# Editing an antibody Fv against a Thermoprotei methyltransferase domain-containing protein

## The starting design and its site

The starting design was an antibody Fv that sat against a helix and a neighbouring strand of a methyltransferase domain-containing protein from Thermoprotei. All structures and outcomes here were computed, by predicting each complex and assessing its interface, and none was measured.

Target: MEKVSLSYDLLAEGYDELYREEQEAKYRVVLAAVPPEEPALDAGCGTGLLLEKLHCYAVGVDLSLPMLLAAKRRGRGELADLVCAHAELLPFRSCSFPVAYSVTVVHEAPGLIGEVKRVLRRGGRGVVTLLRKKAELLPEILEQAGAASVVDEPGLKDVVVVLSKS

Starting design: VH: EVQLVESGGGLVQPGGSLRLSCAASGFPFEYFAFTWVRQAPGKGLEWVSYISNDGGSTYYADSVKGRFTISRDNSKNTLYLQMNSLRAEDTAVYYCARESGGGKPSKITVWGQGTLVTVSS VL: DIQMTQSPSSLSASVGDRVTITCQASQDIGNKLNWYQQKPGKAPKLLIYDASKLHTGVPSRFSGSGSGTDFTFTISSLQPEDIATYYCQQSYSWPLTFGQGTKVEIK

Numbering is sequential along each chain, and binder residues are marked VH or VL.

CDR-H1 covered a mostly hydrophobic patch. VH Pro28 lay against target Leu142 and Val150. VH Tyr31 touched the same pair and target Leu138, and hydrogen-bonded to target Asp152. VH Phe32 rested on target Pro139, Leu142 and Glu143.

CDR-H3 met the acidic side of the helix. VH Arg98 formed a salt bridge with target Glu143, VH Thr109 hydrogen-bonded to that glutamate, and VH Lys107 paired with target Glu140.

## The CDR-H3 loop and the edge of CDR-H1

Trial 1, VH Gly101Ser, was expected to give a weaker binder than the start. The glycine had no steady target contact, and the serine variant could not be placed reliably, so contacts did not explain the result. The start remained the running best.

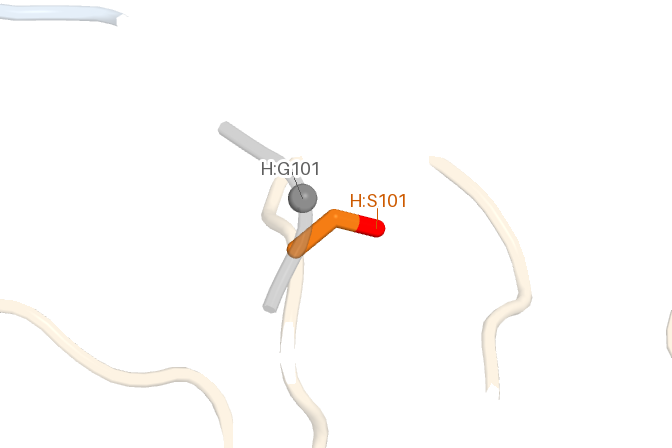
VH Gly101Ser is shown with the old residue gray and the new one orange, with no target residue (blue in close-ups) near enough to be drawn. Throughout, dashed lines are the polar contacts of just the one model drawn; the discussion ignores those that don't recur across predictions.

Trial 2, VH Pro28Leu, was predicted to stabilize the complex. Leucine kept the contact with target Leu142 and touched Ser149 on the target strand in place of Val150. Its longer, more flexible hydrophobic side chain may have fitted better between helix and strand. The edit was carried forward.

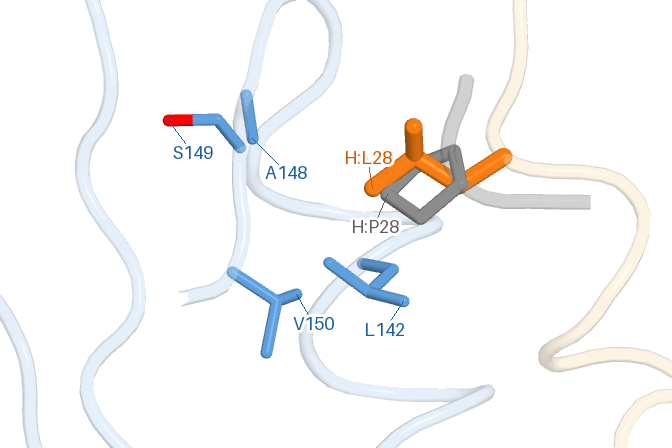
VH Pro28Leu is shown beside target Leu142, Ala148, Ser149 and Val150.

## CDR-H3 along the acidic helix

Trial 3, VH Ile108Pro + VH Thr109Ser, made the design far less likely to bind, by the model, and was dropped. VH Ile108 had made no consistent contact, whereas VH Thr109 had both packed against and hydrogen-bonded to target Glu143. The variant had no dependable binding position. Proline may have distorted the loop base, or the loss of threonine's methyl group may have loosened the packing.

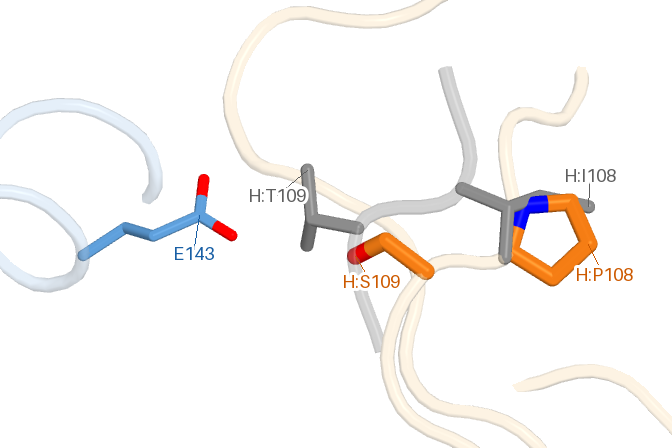
VH Ile108Pro + VH Thr109Ser is shown with target Glu143.

Trial 4, VH Gly102Val, was predicted to be tolerated, with essentially no change. The glycine had grazed target Glu136, while valine settled against target Pro139. This added hydrophobic contact brought no evident benefit, and the running best kept glycine.

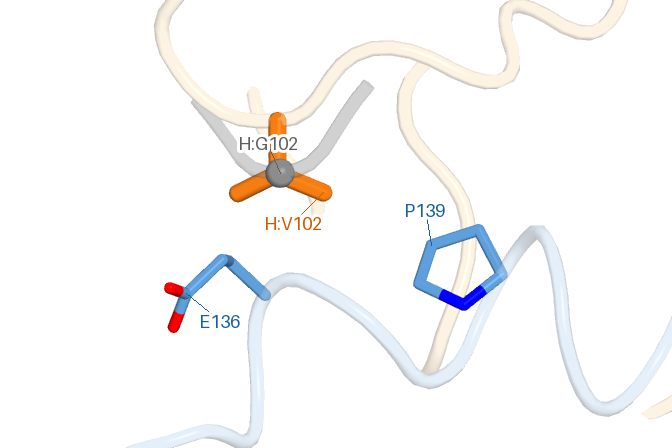
VH Gly102Val is shown near target Glu136 and Pro139.

Trial 5, VH Ser100Arg + VH Gly102Asp, was predicted to be severely damaging and was not kept. The serine had lightly touched target Pro139, Glu140 and Glu143, and the glycine had brushed target Glu136. The variant's placement was uncertain. Arginine may have been too bulky despite its complementary charge, or aspartate may have been repelled by the glutamates.

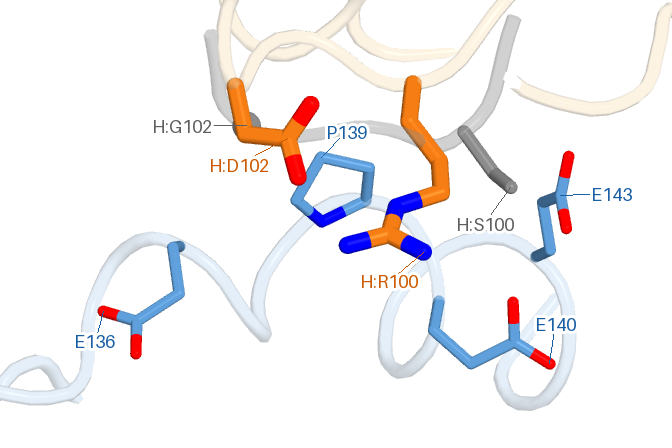
VH Ser100Arg + VH Gly102Asp is shown with target Glu136, Pro139, Glu140 and Glu143.

## The hydrophobic patch and the glutamates beside it

Trial 6, VH Tyr31Val + VH Thr109Ile, was expected to yield a much weaker binder and was set aside. No convincing arrangement of the complex emerged. Valine probably could not span target Leu138, Leu142 and Val150 as the tyrosine ring had, and isoleucine lacked a hydroxyl to offer target Glu143. Either loss could have been responsible.

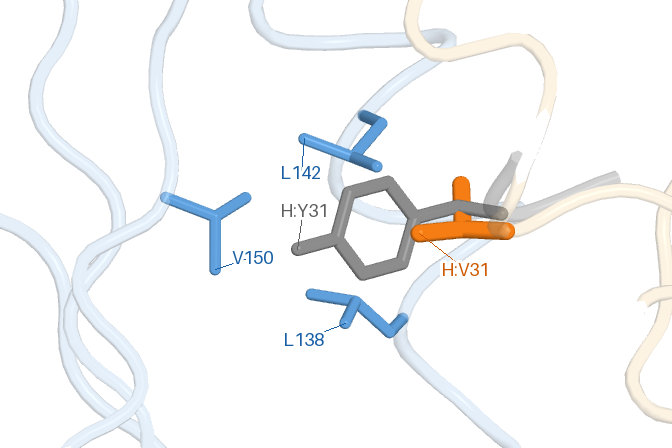
VH Tyr31Val is overlaid on the earlier design's pose, beside target Leu138, Leu142 and Val150.

Trial 7, VH Ser100Asp, was predicted to destabilize the complex greatly. Serine had sat at the fringe of target Pro139, Glu140 and Glu143, and the aspartate variant could not be positioned with confidence. A negative charge beside two glutamates was a plausible cause, so far as the earlier geometry could indicate. Serine stayed.

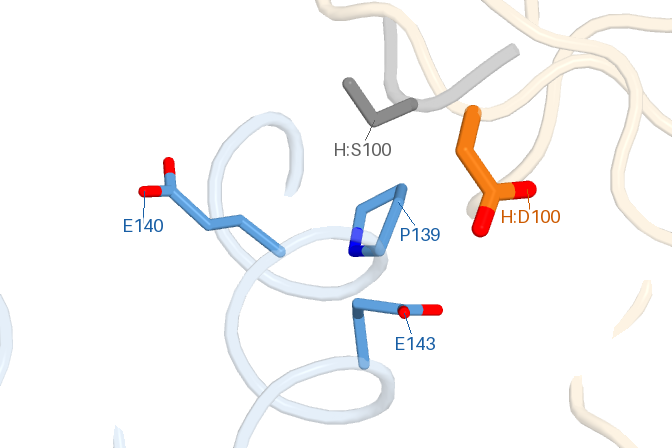
VH Ser100Asp is shown near target Pro139, Glu140 and Glu143.

## The middle of CDR-H3 and CDR-L3

Trial 8, VH Gly101Ser + VL Trp94Phe, was predicted to be advantageous, and both edits joined the running best. Serine, like glycine before it, only skimmed target Pro139, and neither aromatic residue at VL position 94 made steady target contact. These contacts did not explain the gain.

The serine alone had been unfavorable in trial 1, but that was before VH Leu28 was present, and the VL edit was never tried alone. Neither edit could therefore take the credit.

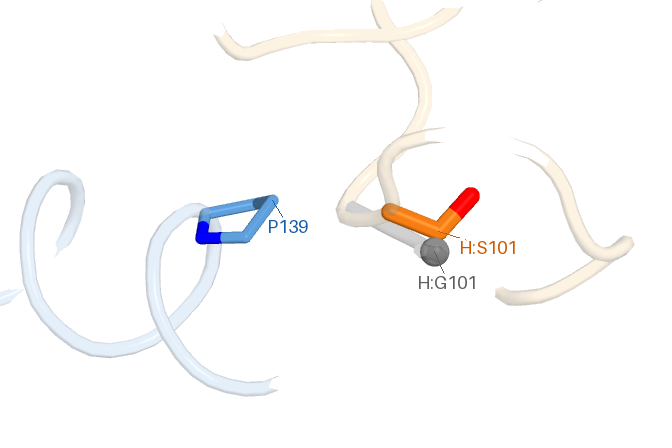
VH Gly101Ser is shown beside target Pro139.

## CDR-H1 and CDR-H3 across the helix

Trial 9, VH Tyr31Asn + VH Thr109Asn, left the design much less likely to bind, by the model, and was discarded. Its position on the target was unresolved. Small, polar asparagine probably suited target Leu138, Leu142 and Val150 poorly. At VH position 109 it could still donate a hydrogen bond, but perhaps not with the geometry that threonine had offered target Glu143.

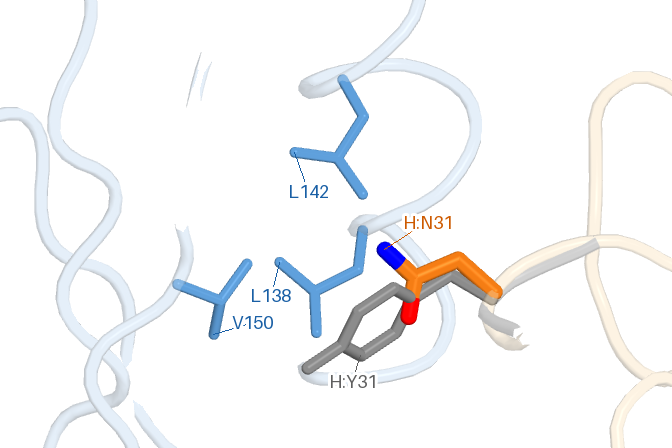
VH Tyr31Asn is overlaid on the earlier design's pose, with target Leu138, Leu142 and Val150.

Trial 10, VH Ser101Val, was expected to produce a far weaker binder, and serine was retained. It had made only glancing contact with target Pro139, and the valine variant gave no trustworthy pose, so contacts said little. A branched side chain may have restricted the loop in a way that glycine and serine did not.

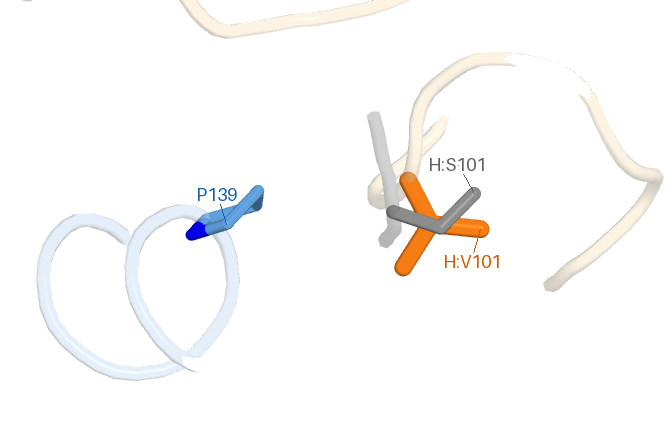
VH Ser101Val is shown next to target Pro139.

Trial 11, VH Tyr31Pro + VH Thr109Ile, was predicted to be highly damaging and was rejected. The edits removed the ring that had covered target Leu138, Leu142 and Val150, along with the hydroxyl directed at target Glu143. Proline may also have bent CDR-H1, although no reliable complex was available to show this.

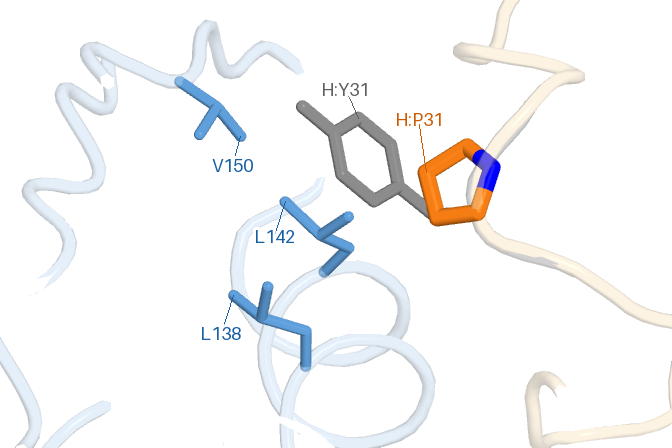
VH Tyr31Pro is overlaid on the earlier design's pose, near target Leu138, Leu142 and Val150.

## The base of CDR-H3 at target Glu143

Trial 12, VH Ser101Gly + VH Thr109Val, was predicted to destabilize the complex sharply and was not adopted. Glycine brushed target Pro139 as serine had. Valine, close to threonine in shape, still lay against target Glu143 but lost the hydrogen bond. VH Arg98 also stopped packing against that glutamate, while VH Leu28 gained a contact with target Val150. The changes suggested that the hydroxyl mattered, though the paired edit prevented a firm attribution.

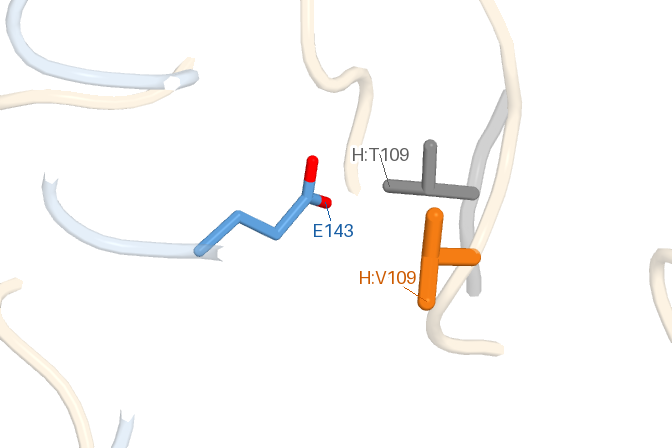
VH Thr109Val is shown with target Glu143.

Trial 13, VH Arg98Leu + VH Ser100Arg, made binding far less likely, by the model, and the running best stood. In that design, VH Arg98 formed a salt bridge with target Glu143 and VH Ser100 hydrogen-bonded to it. The variant replaced both partners and found no credible placement. An arginine two positions along apparently could not stand in for them.

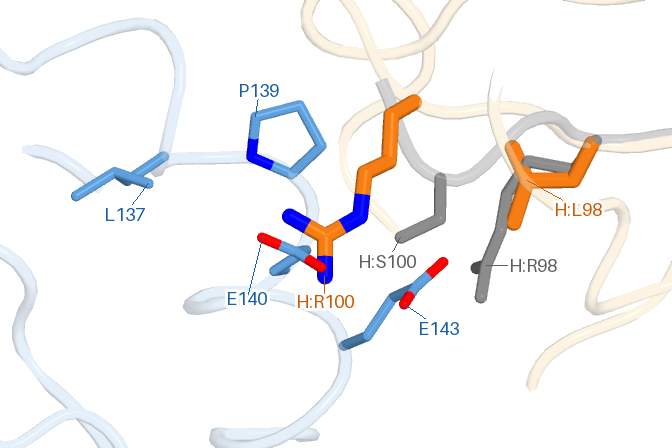
VH Arg98Leu + VH Ser100Arg is overlaid on the earlier design's pose, with target Leu137, Pro139, Glu140 and Glu143.

## CDR-H1 around target Leu142

Trial 14, VH Leu28Val + VH Phe32Tyr, was expected to give a much weaker binder and was not carried forward. Leucine had reached target Leu142 and Ser149, and phenylalanine had covered target Pro139, Leu142 and Glu143. The new contacts could not be established. Valine may have been too short, or tyrosine's hydroxyl may have crowded a closely packed site.

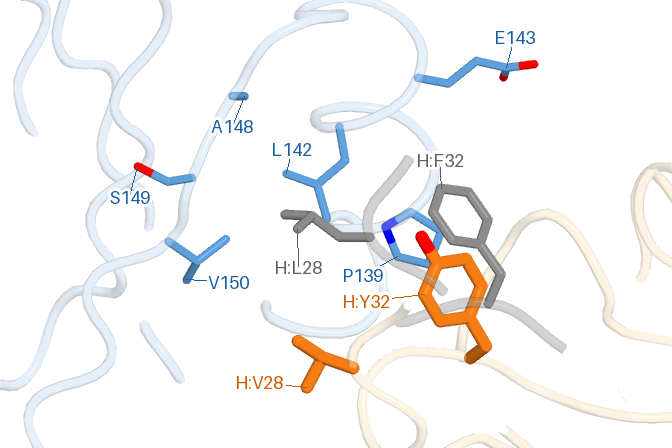
VH Leu28Val + VH Phe32Tyr is shown with target Pro139, Leu142, Glu143, Ala148, Ser149 and Val150.

## The whole interface

The overall best was the trial 8 design, carrying VH Pro28Leu + VH Gly101Ser + VL Trp94Phe. It was expected to be a far stronger binder than the start, and its interface was predicted with moderate confidence.

Final design: VH: EVQLVESGGGLVQPGGSLRLSCAASGFLFEYFAFTWVRQAPGKGLEWVSYISNDGGSTYYADSVKGRFTISRDNSKNTLYLQMNSLRAEDTAVYYCARESSGGKPSKITVWGQGTLVTVSS VL: DIQMTQSPSSLSASVGDRVTITCQASQDIGNKLNWYQQKPGKAPKLLIYDASKLHTGVPSRFSGSGSGTDFTFTISSLQPEDIATYYCQQSYSFPLTFGQGTKVEIK

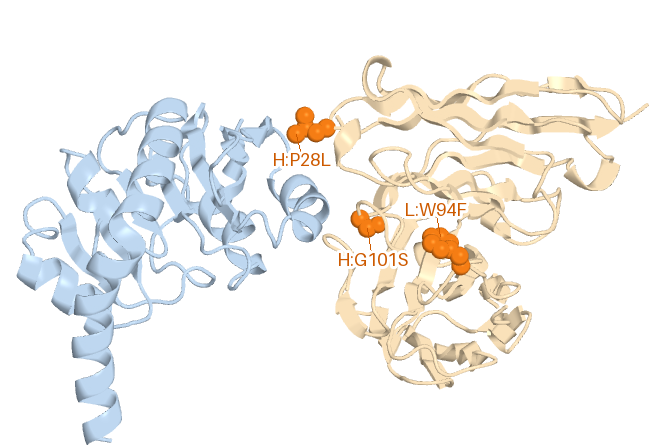
The final complex is shown with the target pale blue, the binder pale orange and the side chains that differ from the start as orange spheres.

On the hydrophobic patch around target Leu142, the predictions favored leucine at VH 28, alongside the aromatic rings of VH Tyr31 and VH Phe32. On the acidic side, they favored a positive charge at VH 98 and small hydroxyl side chains at VH 100 and VH 109, all meeting target Glu143. VH Lys107, which was never edited, paired with target Glu140. Support for VH positions 31, 32, 98 and 109 came only from contacts and paired edits, and VH Ser101 and VL Phe94 were favored only as a pair.

The predictions argued against an acidic residue at VH 100 and valine at VH 101. They also disfavored combinations that put arginine at VH 100, removed the VH 31 ring or replaced the polar partners of target Glu143.